Q: The target is a HicB family antitoxin of a type II toxin-antitoxin system from Bacillota, with this sequence: MVKERYIYPAIFDYADDGISVEFPDLPGCITCGDTEEEALHMAKEALALHLYGMEQEGMAIPEPSKISQIKAEPNQAIVLIEVWMPPFRDRMEEKAVKKTLTIPKWLNDMAEERKVNFSQVLQAALKEYLGLEGRHRQ

The starting design is a 65-residue minibinder: MSFEEKVRLGNELLRASRKKGIRAPLSIRPERVIFLGRDENGETVAYIPYSEFAEFVRDVKEALQ

In silico complex, binder last:
């Protein structure tokens, strides 16, 4: 079932150098901001990104905790964050994907010396493997 | 790397990036970090394996000194 709207509590942790944001129900969903407005915006972005990642992985998304069950320390605030997922999913599907690759050092050194464009070479090789190449040499 | 270490590295990255006025959400997933970044062509998504994450964080911190 594809859920369109999610609401999760976030913890805003106020420090001298800004506001840190985390989600008790979603370990690893983190961001920050310098002001409350920025932290709120970034919290929505982080929540949507994390949920999108879980959806792509096929993972069960935990139910949100109730605000009443979260204990805030003196320098913290509990903030409900709501996200509307469909526009975010559209954004992610349109983005260029950066892939981190591991190749033998000697191959990397040769490619860099000749100023090879790794992305273009990889794309061409993938298109050939998948049977998607045209007549282009690119 | 434990989950706590992954989160600590993530927060180090966020702190270092803030000094340059750079804000980006992080998602620390079981097998990799997802970073919603920006380049000259607009928003990009980067998938950073944990084998490279500590070095990535160090590189960002050094570039910001």
């Amino acid at each position: 079932m594809v859920k369109e709207r999610y609401i999760y509590p976030a913890i805003f942790d106020y420090a001298d150098d800004g506001i840190s944001v985390e989600f008790p129900d979603l370990p690893g969903c983190i961001t920050c901001g310098d002001t409350e407005e920025e932290a709120l915006h970034m919290a929505k972005e982080a929540l949507a990104l994390h949920l999108y990642g879980m959806e792509q992985e096929g993972m069960a998304i935990p139910e949100p905790s109730k605000i009443s069950q979260i204990k805030a320390e003196p320098n913290q605030a509990i903030v409900l964050i709501e996200v509307w997922m469909p526009p975010f999913r559209d954004r992610m599907e349109e983005k260029a994907v950066k892939k981190t690759l591991t190749i033998p050092k000697w191959l990397n050194d040769m490619a860099e010396e000749r100023k090879v464009n790794f992305s273009q070479v990889l794309q061409a090789a993938l298109k050939e493997y998948l049977g998607l190449e045209g007549r282009h040499r690119q | 790397m434990s989950f706590e270490e992954k989160v600590r590295l993530g927060n180090e990255l966020l702190r270092a990036s803030r000094k340059k006025g750079i804000r980006a959400p992080l998602s620390i997933r079981p097998e990799r970090v997802i970073f919603l970044g920006r380049d000259e062509n607009g928003e990009t998504v980067a998938y950073i394996p944990y084998s490279e994450f500590a070095e990535f964080v160090r590189d960002v911190k050094e570039a910001l000194q």

Where do they meet?

A: The binder's first strand runs along the target's G28 and I30, pairing backbone to backbone. Around it, the target offers acidic D17 and D34, a helical face from E38 to E57, and basic R91 and K95. Structures and binding outcomes here are all in silico predictions, not measurements.

Q: Is the R18M variant predicted to be a stronger binder?

A: Yes, much stronger, and it becomes the best design so far. In the binder's first helix, R18 forms salt bridges with the target's D17 and D34, hydrogen-bonds to D17's backbone and touches C32. Methionine gives up the polar contacts and lies against C32 and G33, while binder R15 gains a hydrogen bond to target S20. A flexible, nonpolar side chain may suit this patch better, despite the acids nearby.

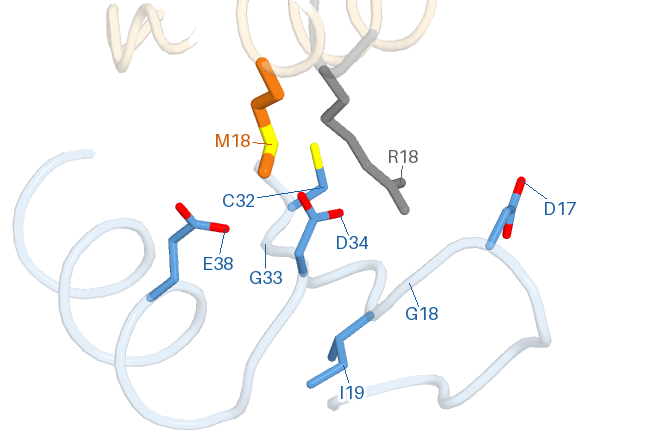
R18M near target D17, C32, G33 and D34, with the old side chain gray, the new one orange and target residues blue. In every panel, a dashed line is a polar contact in that particular model; the description keeps to bonds found in a majority of the models.

Q: Determine whether predicted binding rises after P25A and R29F together.

A: Yes, it rises, and both swaps are carried forward. Both lie in the binder's first strand. Position 25 trades contact with target M42 and E45 for A46. Position 29 loses its salt bridge to target E57 and hydrogen bond to H50, and the new ring rests against H50, G53, M54 and M59. The pose shifts too, and neither swap can be credited alone.

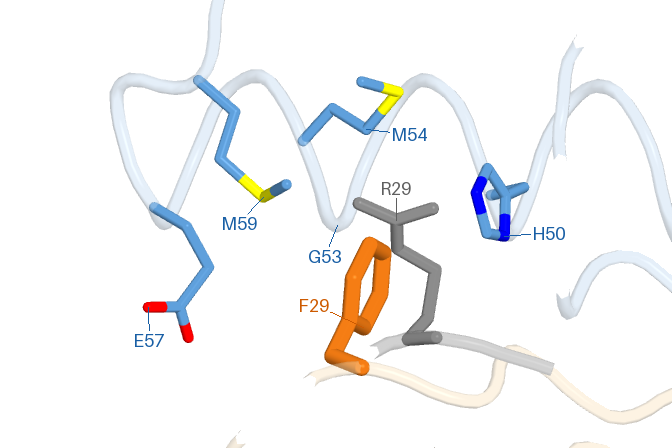
R29F with target H50, G53, M54, E57 and M59.

Q: Would F29K disrupt binding in the model?

A: No, it enhances predicted binding, giving a new best design so far. Lysine keeps the ring's contacts with target H50, M54 and M59, drops G53 and restores the salt bridge to E57, in a shifted pose. Its hydrocarbon stem and charged tip probably serve both sides of this mixed surface.

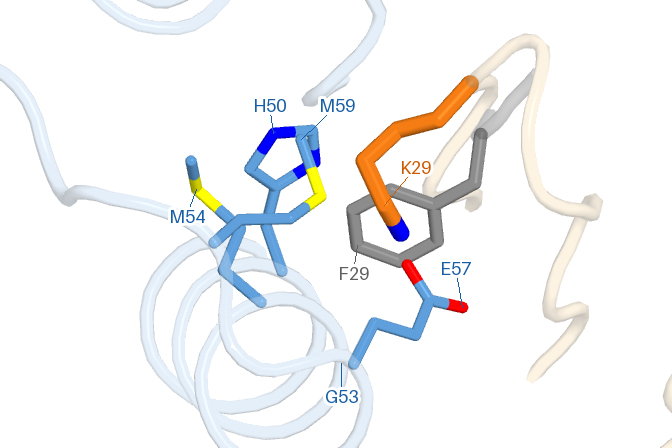
F29K with target H50, M54, E57 and M59.

Q: Is R23H expected to make a stronger binder?

A: No, it is expected to bind about as well, so R23 stays. This first-strand arginine forms a salt bridge with target E38, hydrogen-bonds to H41 and touches M42. Histidine hydrogen-bonds to E38 and keeps M42, which suggests a full salt bridge is not essential.

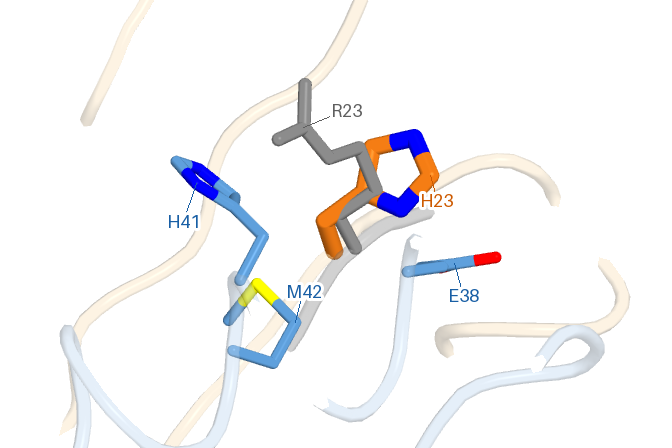
R23H with target E38, H41 and M42.

Q: Determine whether computed binding rises after I28A.

A: No, it falls sharply, and the swap is dropped. Binder I28 pairs its backbone with target G28 and rests against it. The alanine variant has no reliable placement. Branched isoleucine favors strand structure, so alanine may weaken the pairing as well as remove bulk.

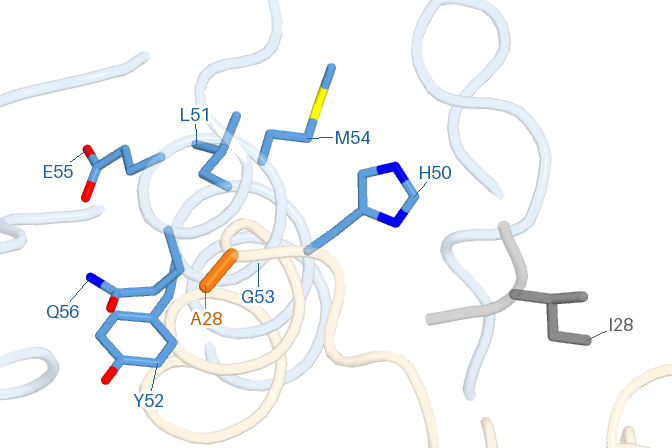
I28A laid onto the earlier design's pose, with target H50 through Q56.

Q: Would R23Q disrupt predicted binding?

A: Yes, severely, so it is not kept. The model cannot place this variant with confidence, leaving nothing to compare with arginine's hold on target E38, H41 and M42. Since histidine is tolerated, a lost salt bridge alone is an unlikely explanation.

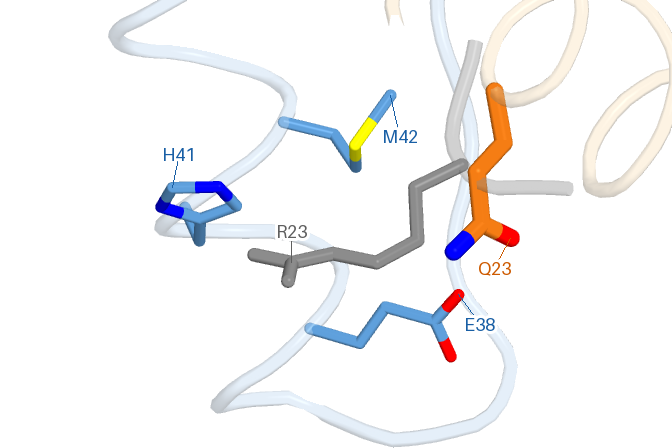
R23Q with target E38, H41 and M42.

Q: Is the E43M variant a stronger binder in the model?

A: No, it is predicted to be far weaker and is set aside. In the binder's third strand, E43 sits near the like-charged target E45 but forms salt bridges with R91 and K95. Methionine only touches R91, and the pose moves. The two bridges appear to outweigh the repulsion.

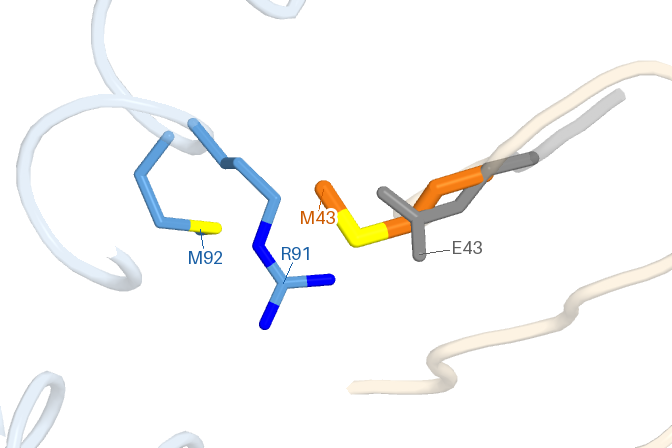
E43M with target R91 and M92, the old binder laid onto the new pose.

Q: Determine whether predicted binding rises after L64F.

A: No, it falls, and leucine stays. Near the end of the binder's second helix, L64 only grazes target F118, and phenylalanine finds no consistent partner. The pose shifts and binder V7 loses target I30, among other changes, but the local contacts don't explain the decline.

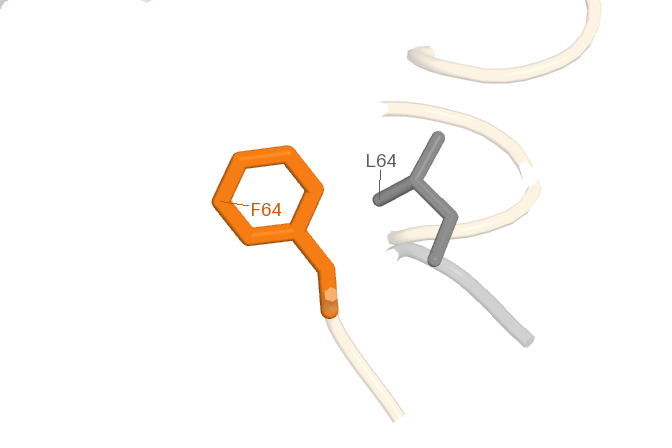
L64F, the old binder laid onto the new pose, with no target residue close enough to draw.

Q: Would S27N disrupt modelled binding?

A: Yes, it is badly disrupted, and the swap is discarded. Binder S27 sits in the paired strand, against target L49 and H50, and hydrogen-bonds to H50. With asparagine, no dependable arrangement emerges. The larger amide may not fit so close a contact.

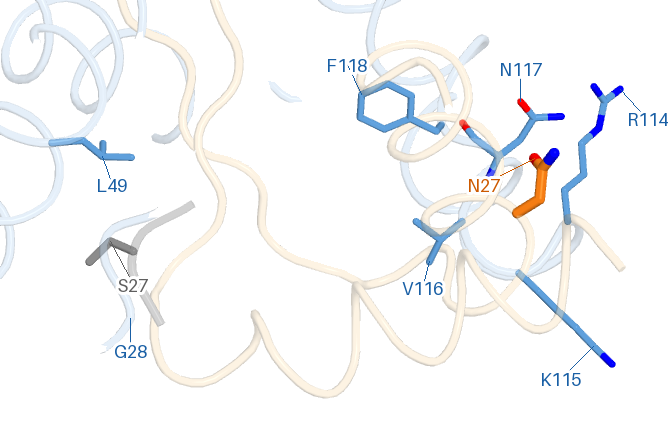
S27N laid onto the earlier design's pose, with target G28, L49 and R114 through F118.

Q: Is the variant with R15K and I28G predicted to be a stronger binder?

A: No, far weaker, and neither swap is kept. The complex becomes too uncertain to read. Beforehand, binder R15 touches target D17 and G18, with a salt bridge to D17 and a hydrogen bond to S20, while I28 pairs with target G28. Given the I28A result, glycine could suffice to cause the loss, but lysine's effect is unknown.

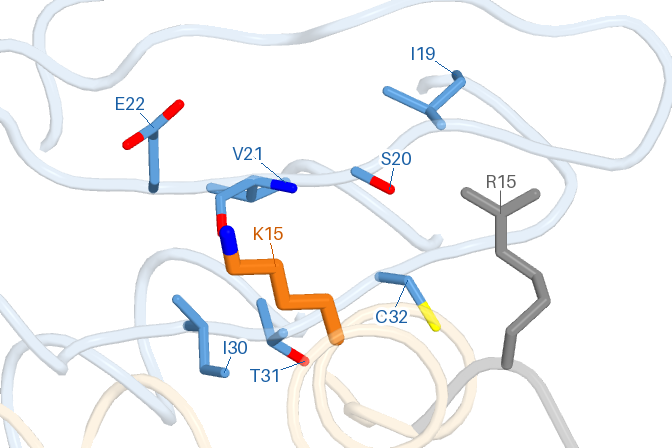
R15K laid onto the earlier design's pose, with target I19 through E22 and I30 through C32.

Q: Determine whether computed binding rises after V60R.

A: No, it falls steeply, so valine remains. From the binder's second helix, V60 leans against target F118. The arginine variant has no trustworthy docking. A long, charged side chain may upset this nonpolar contact or the binder's own core.

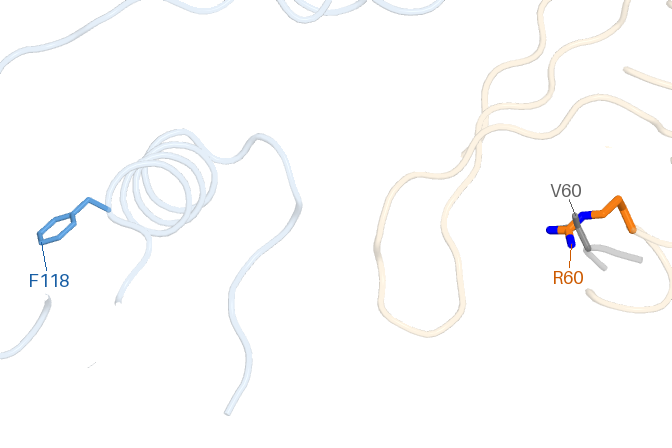
V60R with target F118.

Q: Would F3M together with E31R disrupt predicted binding?

A: Yes, greatly, and both are dropped. Binder F3, in the first helix, covers target P27 and G28. Binder E31, in a loop, touches target M59 and the like-charged E57. Reversing that charge looks attractive, but the variant cannot be positioned reliably, and either swap or both could be responsible.

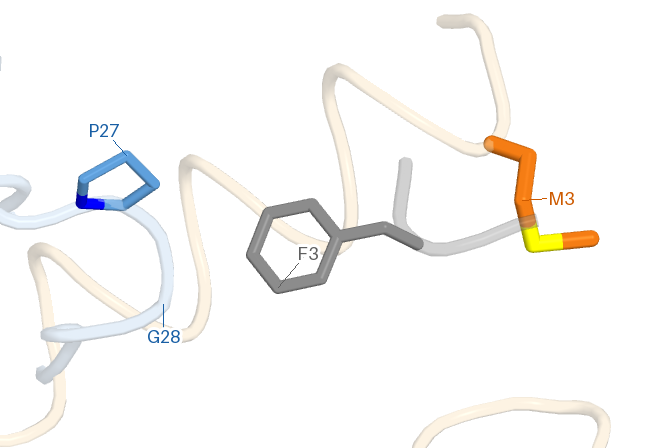
F3M laid onto the earlier design's pose, with target P27 and G28.

Q: Is A25F expected to make a stronger binder?

A: No, it is expected to be much weaker, and alanine stays. Binder A25 touches only target A46, whereas phenylalanine also reaches M42 and E45. But the pose shifts, and binder K19 loses its salt bridge to target D17. The ring probably wedges the partners out of their earlier fit.

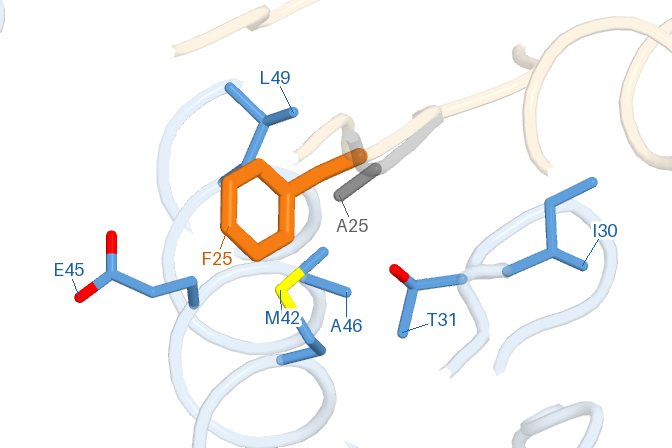
A25F with target M42, E45, A46 and L49.

Q: Determine whether predicted binding rises after A63M.

A: No, it stays about flat, and the best design so far is unchanged. In the binder's second helix, A63 touches target F118, while methionine makes no lasting contact with the target. This peripheral contact seems to contribute little.

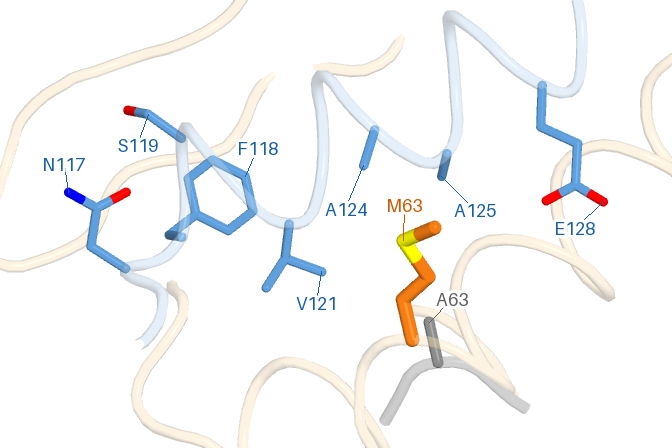
A63M with target N117, F118, S119 and V121.

Q: Would I28F disrupt binding in the model?

A: Yes, predicted binding weakens, though less than with alanine, and isoleucine stays. Phenylalanine keeps the backbone bond to target G28 and adds contact with I30. However, the pose moves, and binder V7 and K29 lose target I30 and M59, respectively. Bulk may help here, but isoleucine's shape seems to fit better.

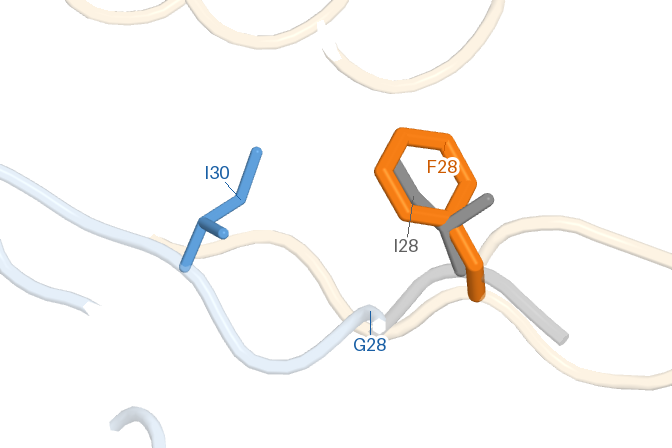
I28F with target G28 and I30.

Q: Is the T44V variant predicted to be a stronger binder?

A: No, it binds about as well in the model and is not adopted. This third-strand position moves from target L122 to L126 as the pose shifts. Valine resembles threonine in shape, so the hydroxyl appears dispensable.

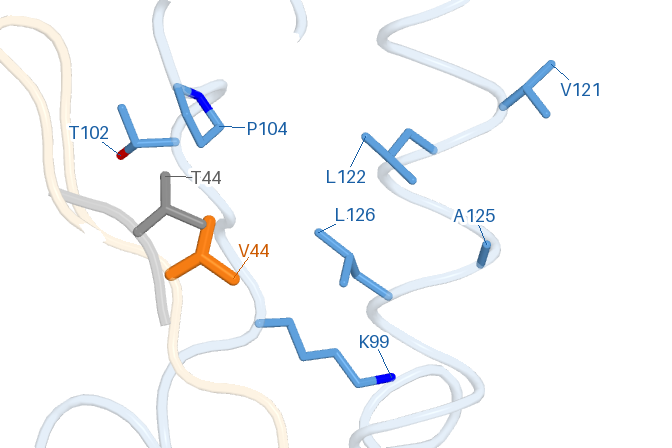
T44V with target V121, L122, A125 and L126.

Q: Determine whether computed binding rises after R32Q.

A: No, it drops a long way, and arginine is retained. In the binder's second strand, R32 forms a salt bridge with target E57. Neutral glutamine hardly reaches it, and the pose shifts. The charge probably helps anchor this edge of the site.

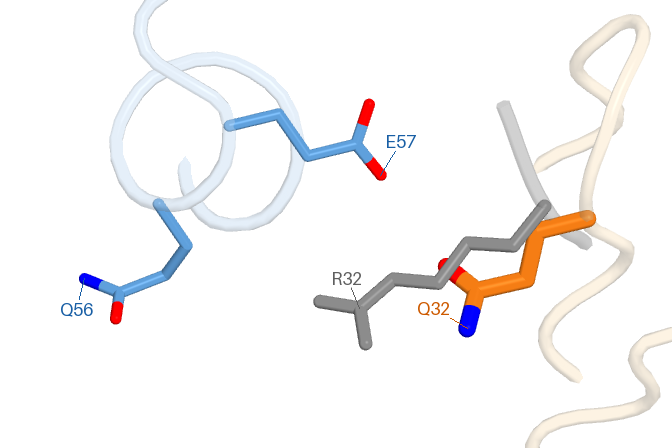
R32Q with target Q56 and E57.

Q: Which design is best overall?

A: The one carrying R18M, P25A and R29K, which has a confidently modelled interface and is predicted to bind far better than the start: MSFEEKVRLGNELLRASMKKGIRAALSIKPERVIFLGRDENGETVAYIPYSEFAEFVRDVKEALQ

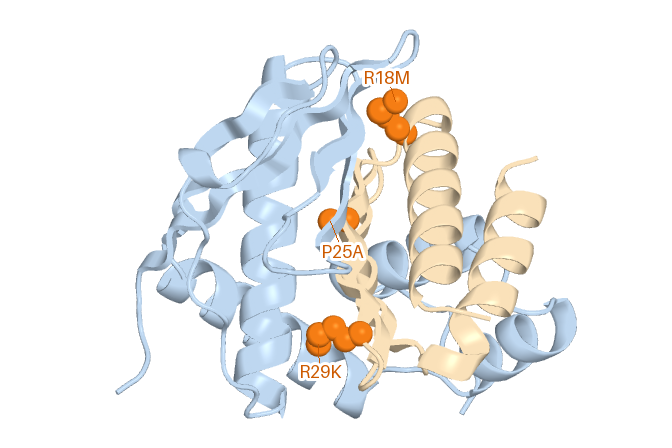
The final complex, with the target pale blue, the binder pale orange and side chains that differ from the start as orange spheres.

Q: What does this target want from a binder?

A: The predictions favor a closely fitted strand paired with target G28 and I30. Along it, binder position 25 does better with alanine than a large ring, 27 with small, hydrogen-bonding serine, and 28 with isoleucine than alanine or phenylalanine. Nonpolar side chains are favored at binder 18, where methionine covers target C32 and G33, and at 60, where valine meets target F118.

Charges help in specific places: binder K29 and R32 toward target E57, and binder E43 toward target R91 and K95. Facing target E38, binder position 23 accepts arginine or histidine, but glutamine fares poorly. Binder 44 and 63 tolerate the swaps tried, while a ring at 64 is disfavored.

The predictions argue against removing the charges at 32 and 43, putting arginine at 60, or enlarging strand residues merely to add contacts. As R18M shows, though, not every salt bridge is worth keeping.